# Designing a minibinder against LSm1

A strand lined with leucine and valine, bordered by charged loops, poses a mixed chemical problem: a partner must cover nonpolar surface while satisfying any polar groups it takes out of water. Here that surface belongs to avian U6 snRNA-associated Sm-like protein LSm1, and the partner is a 93-residue minibinder.

Target sequence: MNYMPGTASLIQDIDKKHLVLLRDGRTLIGYLRSIDQFANLVLHQTVERIHVGKKYGDIPRGIFVVRGENVVLLGEIDLEKESDTPLQQVSIEEILEEQRVEQQAKQESEKLKVQALKERGLSVPRADTLDEY

Starting binder: GPDRIILDFEPDPDDPDRVRVRVRIINNSGIPIEVRRRIDGDLLFLTIRIGGRTIRVFIVNINEFMGMIIEIDLMYPLVVVVRAEDITRTLIL

A model of the two together, with the target as the first chain:
């Protein structure tokens, strides 16, 4: 489990800017300074990027160490094309508020779905004609 | 919607402890997309060519993704936003 064959192929990516997707869904962007045989990473000049809709915000993280077991994916960022994004960068304060609003909207939508299902269950005779949806 | 690469991690019929990775391309832009993949141990290397760009993606611990799907959104023009397919599968990761 700890040793990951093939990590030697990543030595070519040292000192290049990467996007790193973690198992918990976080996205890091930084320069890959080291990688070991367990895919443990050291990133420099690292930001955590939060996307909401067509906006994103970056949380500075500086030097960031990532354990290999938490890495899902790495992708090299093309520095020549980096500025060519259609996404709008906003402040960290704004992106966190946008994230909070989006999460609240999802929670409210889930409550409405649960309520609608409950109302349908309550208004339909239970054992004899229950059709699901 | 954006062009997407869908990675489907299926059991290898010859070795059920390992994955076989199937690649699907969703091309909404009409720009030709070429994907090459190589598996080396527990690592998947992807090279994606679109519109003169070359994007290299590297996925680790691939056998832990058995039965799962990873979607990679190719957000034209420059930045590839990469994420797991859904919240439930992200929590498993």
């Amino acid at each position: 489990m700890n040793y990951m064959p093939g990590t030697a192929s990543l030595i070519q990516d040292i000192d290049k800017k990467h996007l790193v997707l973690l198992r918990d869904g976080r996205t890091l962007i930084g320069y890959l300074r080291s990688i070991d045989q367990f895919a443990n990473l050291v990133l420099h000049q690292t930001v955590e990027r939060i996307h909401v809709g067509k906006k994103y915000g970056d949380i500075p993280r500086g030097i960031f160490v990532v354990r290999g077991e938490n890495v899902v994916l790495l992708g090299e960022i093309d520095l020549e094309k980096e500025s060519d994004t259609p996404l709008q960068q906003v402040s960290i304060e704004e992106i966190l508020e946008e994230q909070r609003v989006e999460q609240q909207a999802k929670q409210e939508s889930e409550k409405l779905k649960v309520q609608a299902l409950k109302e349908r269950g309550l208004s339909v005779p239970r054992a004899d004609t229950l059709d699901e949806y | 919607g954006p062009d997407r690469i869908i990675l489907d991690f299926e059991p290898d019929p010859d070795d059920p402890d390992r994955v076989r990775v199937r690649v699907r391309i969703i091309n909404n832009s009409g720009i030709p997309i070429e994907v090459r993949r190589r598996i080396d141990g527990d690592l998947l290397f992807l090279t994606i060519r679109i519109g003169g760009r070359t994007i290299r993606v590297f996925i680790v611990n691939i056998n832990e993704f058995m039965g799962m799907i990873i979607e990679i959104d190719l957000m034209y023009p420059l930045v590839v936003v990469v994420r797991a397919e859904d919240i439930t599968r992200t929590l498993i990761l």

All structures and outcomes here come from computation, and none is an experimental measurement. Each variant is made from the best design so far and compared with it, and mutations always refer to the binder.

## L43F/L78P

What happens when a strand leucine becomes phenylalanine and a loop leucine becomes proline?

L43F/L78P decreases predicted affinity. In the starting binder, L43 rests against target G6 and T7, while L78 grazes target D84 and T85. The variant cannot be placed reliably, so its contacts are unknown. The ring may crowd the target, or proline may strain the loop, but their effects cannot be separated.

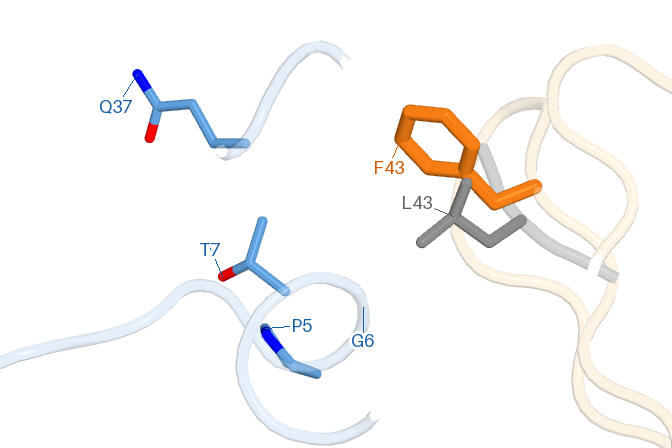
L43F near target P5, G6, T7 and Q37, with the old side chain gray, the new one orange and target residues blue. The close-ups each come from a single predicted structure, whose polar contacts are dashed; the text follows the consensus of the predictions, so the two can differ.

## L43N

How does a polar side chain of roughly leucine's size fare at position 43?

Predicted affinity decreases with L43N, and again no trustworthy binding arrangement emerges. Asparagine's amide needs hydrogen-bond partners, so the spot against target G6 and T7 probably suits leucine's nonpolar surface better. The binder keeps L43.

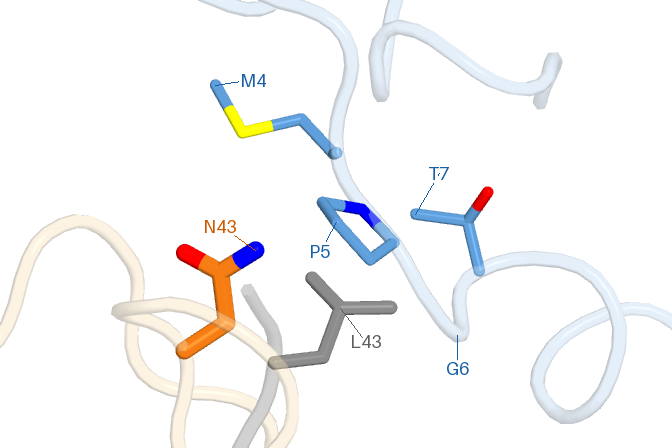
L43N beside target M4, P5, G6 and T7.

## V82I

Does an extra carbon at position 82 matter?

V82I leaves predicted affinity about the same. Either side chain reaches from its binder strand to target L73, and isoleucine finds no additional partner. The mutation is not kept.

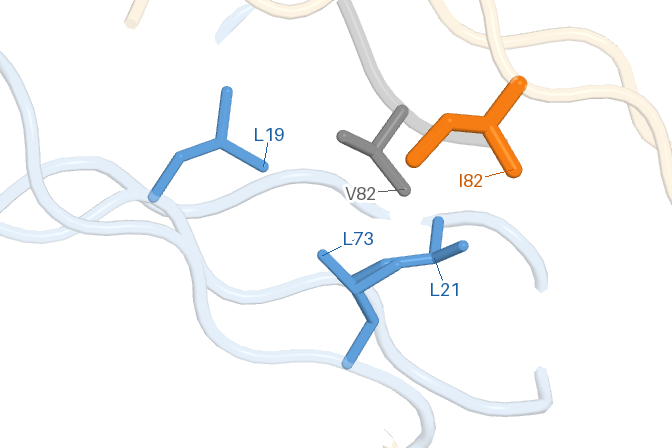
V82I with target L19, L21 and L73.

## R56S

What follows from replacing a strand arginine with serine?

With R56S, predicted affinity hardly moves. Binder R56 forms salt bridges with target D13 and E76 but also lies near the positive target K16. Serine retains only the backbone hydrogen bond to E76, and the binder shifts, bringing its Y76 against target K81 and its P77 away from target D84. Lost attraction may be offset by relieved repulsion and new packing. R56 stays.

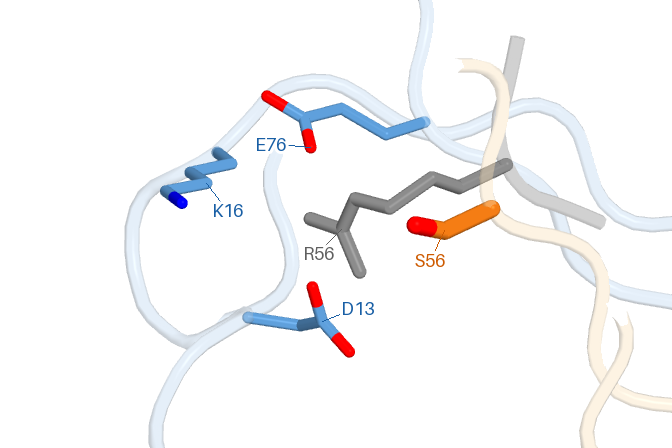
R56S among target D13, K16 and E76.

## L93W

What does tryptophan do at the binder's C terminus?

L93W makes little difference to predicted affinity. L93 has no lasting partner, whereas tryptophan lies against target H51 and I77 and hydrogen-bonds to H51 through its backbone. As the binder shifts, its V80 meets target L73, but its R56 loses the salt bridge to target E76 and its P77 leaves target D84. The changes appear to cancel, and the start remains the best design so far.

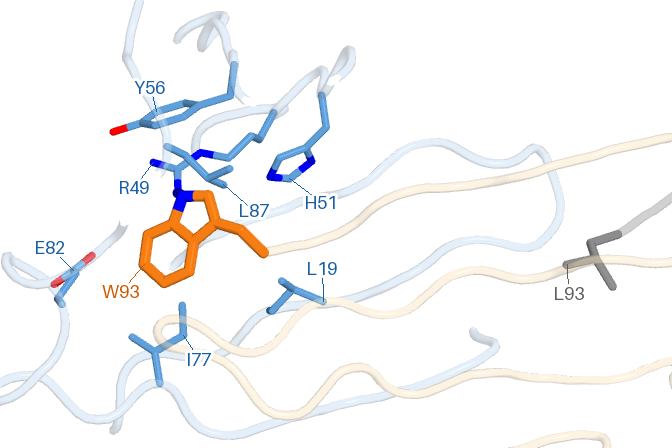
L93W near target H51, Y56 and I77, with the old binder overlaid on the new pose.

## V57L/D86G

What comes of lengthening a strand valine while turning a loop aspartate into glycine?

V57L/D86G greatly increases predicted affinity. Binder V57 sits against target L73, while leucine only brushes L73, L74 and G75. Binder D86 has no stable contact, and glycine just reaches target Y133.

These faint contacts do not explain the gain. Farther along the binder, however, I92 now meets target H51 and L93 meets target L19. Glycine's flexibility might let the terminal strand settle, though neither mutation is tested alone. Both are carried forward.

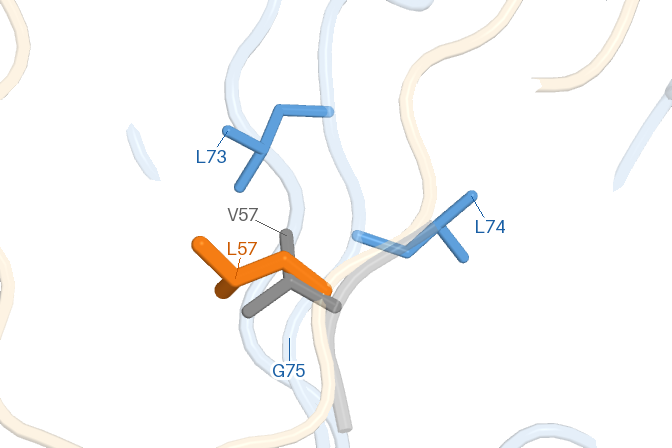
V57L alongside target L73, L74 and G75.

## D42S

Does it matter if the loop aspartate at position 42 becomes serine?

D42S decreases predicted affinity. Aspartate lies against target M4, whereas serine only skims M4 and P5. No salt bridge is involved, so looser packing against the target's N-terminal segment is a plausible cause. D42 is retained.

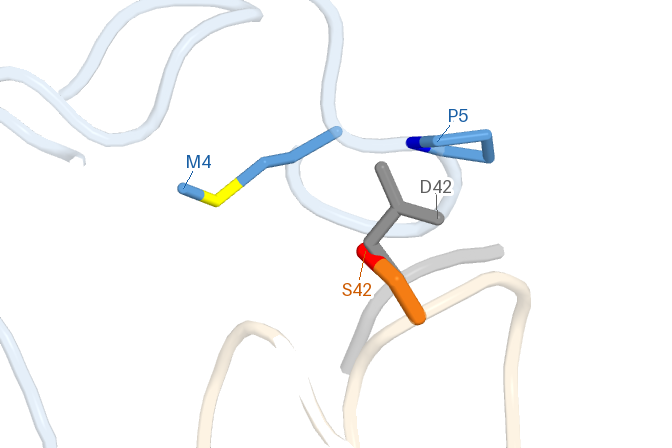
D42S next to target M4 and P5.

## L57F/L91W

How does the target's leucine patch respond to aromatic rings on two binder strands?

Predicted affinity decreases sharply with L57F/L91W. F57 makes fuller contact with target L73 than leucine does, and W91 adds target L21 and L73 to the existing L19 contact. Meanwhile, binder I92 loses target H51. The rings may prop the terminal strand out of position, although either could be responsible. More hydrophobic contact need not mean a better fit, and both leucines stay.

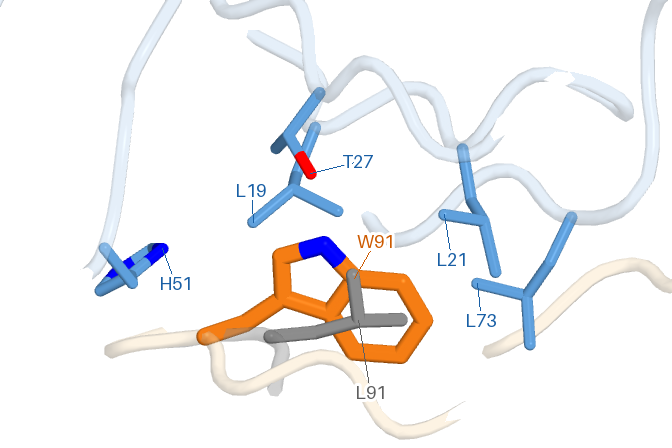
L91W with target L19, L21, T27, H51 and L73.

## R56H/N61D

What is the effect of histidine at strand position 56 together with aspartate at loop position 61?

R56H/N61D brings a large decrease in predicted affinity and is discarded. Histidine gives up the salt bridges to target D13 and E76 and the backbone bond to E76, only grazing G75 and E76. Binder N61 hydrogen-bonds to the backbone of target G68, but aspartate, lacking an amide donor, merely brushes target R23.

The binder also shifts: its D40 loses target S9 and its L43 loses target G6 and L10, while its F45 picks up G6. The earlier tolerance of R56S casts suspicion on N61D without isolating it.

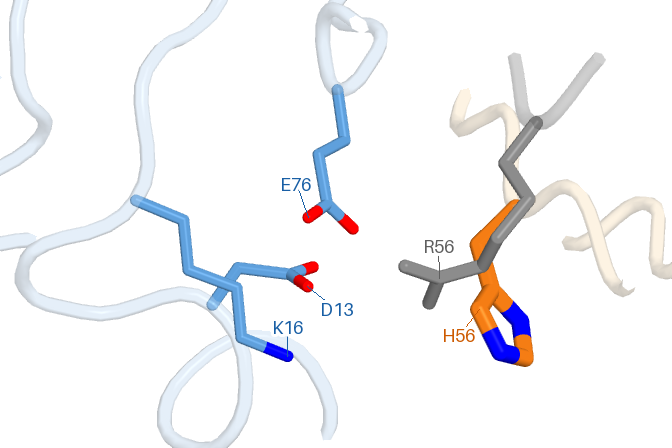
R56H near target D13, K16 and E76.

## R89I

How does isoleucine compare with arginine in the binder's terminal strand?

R89I decreases predicted affinity steeply. Both residues lie against target L21 and G25, so local contacts offer no explanation. Elsewhere, binder D40 loses target G6 and S9, and binder F45 takes the place of L43 against G6. This suggests a disturbance that spreads across the interface. R89 stays.

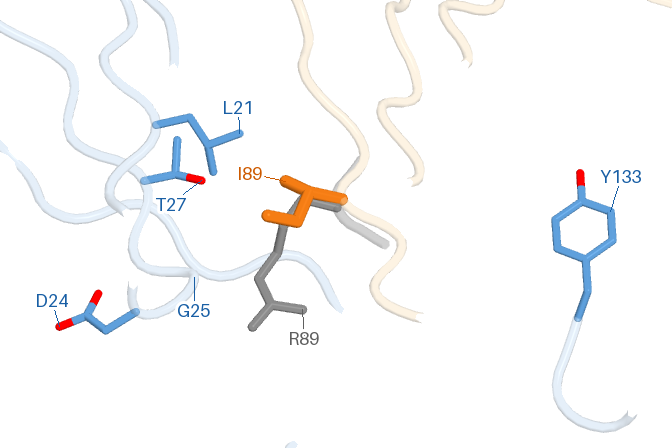
R89I beside target L21, D24, G25 and T27.

## V60S

What if a valine in the strand that pairs with the target becomes serine?

A large decrease in predicted affinity follows V60S. Binder V60 covers target V71 and shares a backbone hydrogen bond with target V72, while the variant yields no dependable model of the complex. Serine is smaller, polar and less inclined to form strands, so it probably weakens both packing and pairing. It is not adopted.

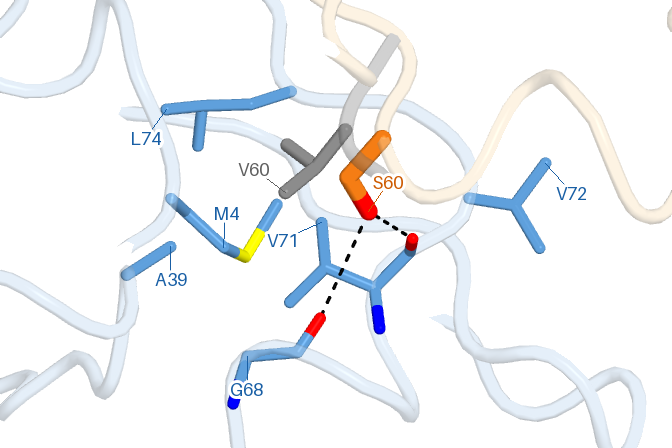
V60S with target M4, V71, V72 and L74.

## F58T

What happens when threonine replaces phenylalanine in that same strand?

With F58T, predicted affinity increases greatly. Threonine preserves the contacts with target L10 and L74 and the backbone bond to L74, but drops the ring's contact with target D13. Binder R56 also loses its salt bridge to D13 and its closeness to target K16.

A compact, β-branched residue favors strand geometry and may fit this space with less crowding. This variant becomes the best design so far.

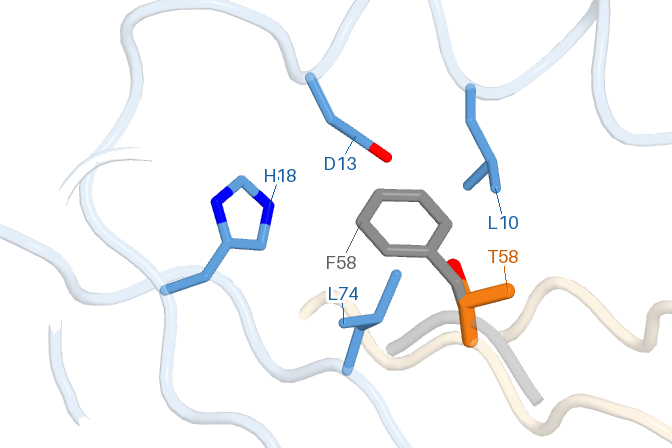
F58T among target L10, D13, H18 and L74.

## V60F

How does position 60 respond to a larger hydrophobic residue?

Predicted affinity is essentially unchanged by V60F. The ring keeps target V71 and the backbone bond to V72, exchanging target M4 for L10, A39 and L74. Binder R38 and N61 gain hydrogen bonds to target S9 and the V71 backbone, respectively, but binder L43, T58 and N61 each lose some packing. Taken with V60S, this suggests that nonpolar character matters more here than exact size. Valine stays.

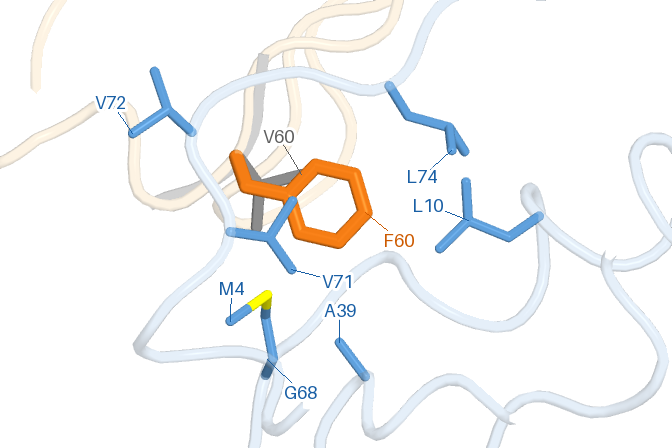
V60F surrounded by target M4, L10, A39, V71 and L74.

## E64M

What does exchanging a loop glutamate for methionine do?

E64M leaves predicted affinity roughly level and is not kept. The salt bridge to target R23 gives way to packing against the same arginine, while binder T90 and I92 gain contacts with target H51 and Y56, respectively. Packing seems able to stand in for this charge pair.

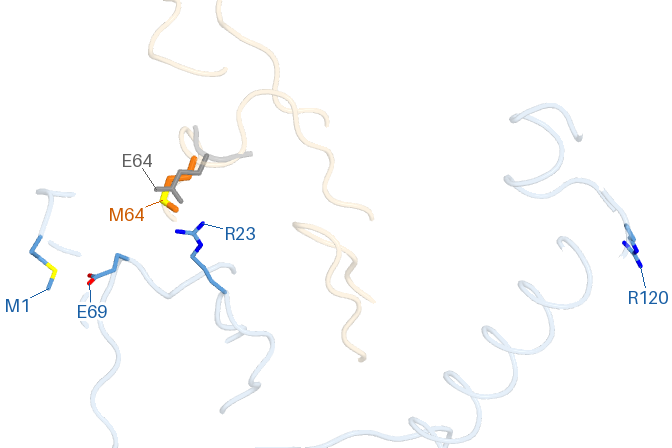
E64M near target R23 and E69.

## T58L

Where does leucine, between threonine and phenylalanine in size, stand at position 58?

T58L strongly decreases predicted affinity. Leucine touches target L10 and L74 and keeps the backbone bond, just as threonine does. However, binder R56 returns to target D13 and K16, as with phenylalanine. Binder D40 and D42 lose their hydrogen bonds to target S9 and P5, and binder L43 leaves target M4.

Both larger residues fare much worse than threonine, which supports the inference that this space is tight. T58 is retained.

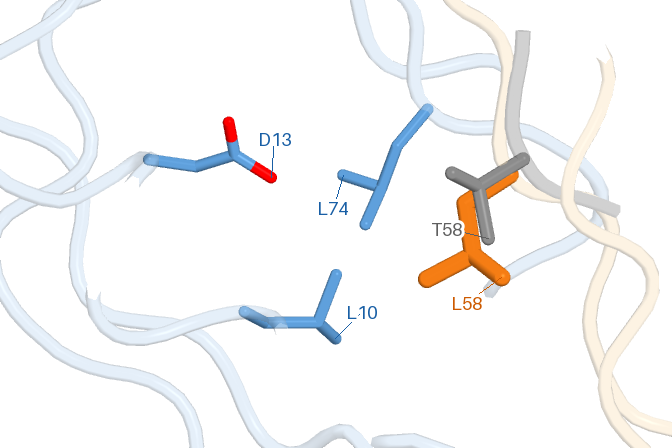
T58L with target L10, D13 and L74.

## R36T

Does changing the strand arginine at position 36 to threonine register?

Predicted affinity stays about where it was with R36T. Neither residue has a persistent partner on the target. Binder F65 loses contact with target V72 at no evident cost, and the best design so far is unchanged.

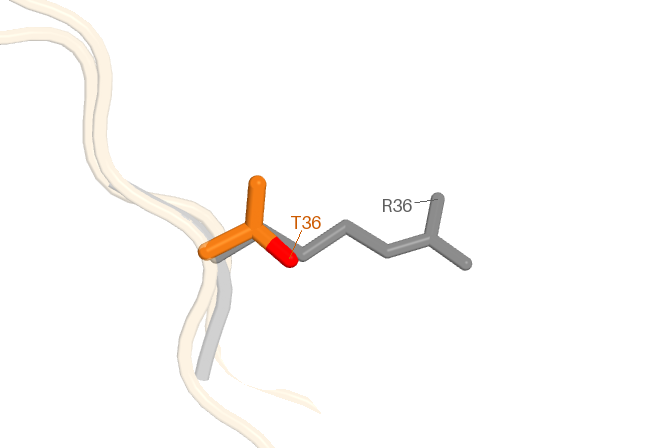
R36T, with no target residue near enough to be drawn.

## L78N

What does asparagine do in place of the loop leucine at position 78?

L78N increases predicted affinity and is carried forward. Leucine has no consistent contact in this design, while asparagine hydrogen-bonds to the backbone of target K81 and rests against target T85. An amide plausibly suits this polar target loop better than a hydrocarbon does.

Elsewhere, binder E85 gains a salt bridge to target R23, and binder V82 and T90 meet target L73 and H51, although binder F65 leaves target V72.

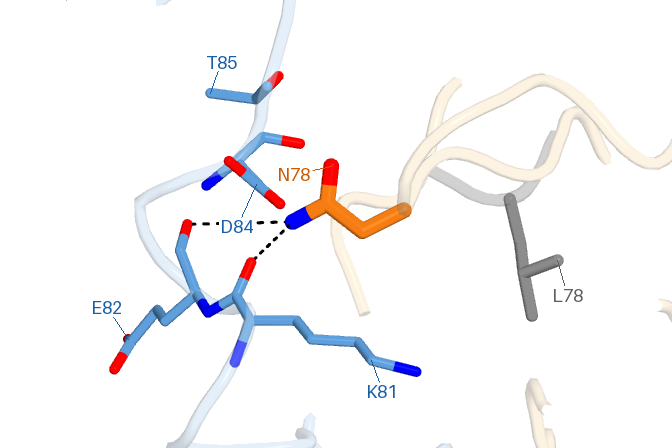
L78N near target K81, E82, D84 and T85, with the old binder overlaid on the new pose.

## R89I/L93V

What results from pairing isoleucine at position 89 with a shorter terminal residue?

Predicted affinity decreases with R89I/L93V. Isoleucine keeps target L21 but loses arginine's packing against target G25 and the hydrogen bond to its backbone. Valine keeps the backbone bond to target D78 but no longer reaches target L19 or G75. Binder L57 and E85 also lose target L73 and R23, and binder R53 approaches the like-charged target K81.

R89I is unfavorable alone in an earlier design, so the share due to L93V is uncertain. Neither is kept.

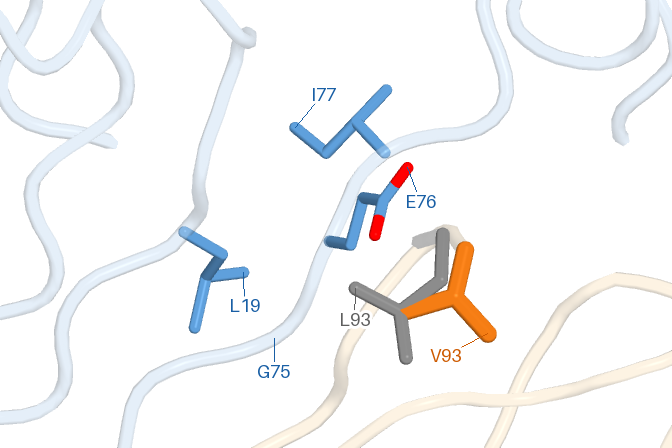
L93V beside target L19, G75, E76 and I77.

## V57L/F58T/L78N/D86G

The best design overall carries these four mutations, and its predicted affinity is far above that of the start, with a confidently modelled interface.

Final binder: GPDRIILDFEPDPDDPDRVRVRVRIINNSGIPIEVRRRIDGDLLFLTIRIGGRTIRLTIVNINEFMGMIIEIDLMYPNVVVVRAEGITRTLIL

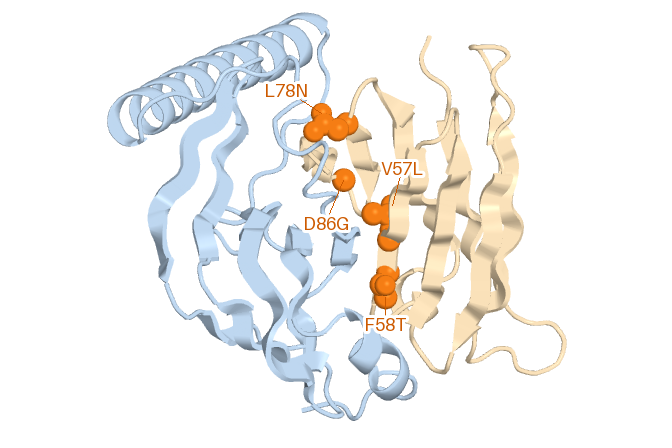
The final complex, with the target pale blue, the binder pale orange and side chains that differ from the start as orange spheres.

## What LSm1 wants from a binder

The predictions favor a binder strand whose positions 56, 58 and 60 pair through the backbone with target E76, L74 and V72. Position 58 does best with compact threonine, and position 60 with a nonpolar residue, either valine or phenylalanine. Binder L57, I59 and V82 cover target L73, with L57 favored in combination with G86.

On one flank, the models favor binder D42 and L43 against the target's N-terminal segment, supported by D40 bonding to target S9. On the other, binder R89 meets target L21 and G25, and binder L91 and L93 cover target L19. Asparagines at binder positions 61 and 78 hydrogen-bond to the target backbone. The salt bridges from binder positions 56 and 64 each appear replaceable.

The predictions argue against leucine or phenylalanine at binder position 58, serine at 42 or 60, asparagine at 43 and isoleucine at 89. They also disfavor the pairs L43F/L78P, L57F/L91W and R56H/N61D. Overall, they favor side chains that fit their own spot while leaving the strand pairing and both flanks in place.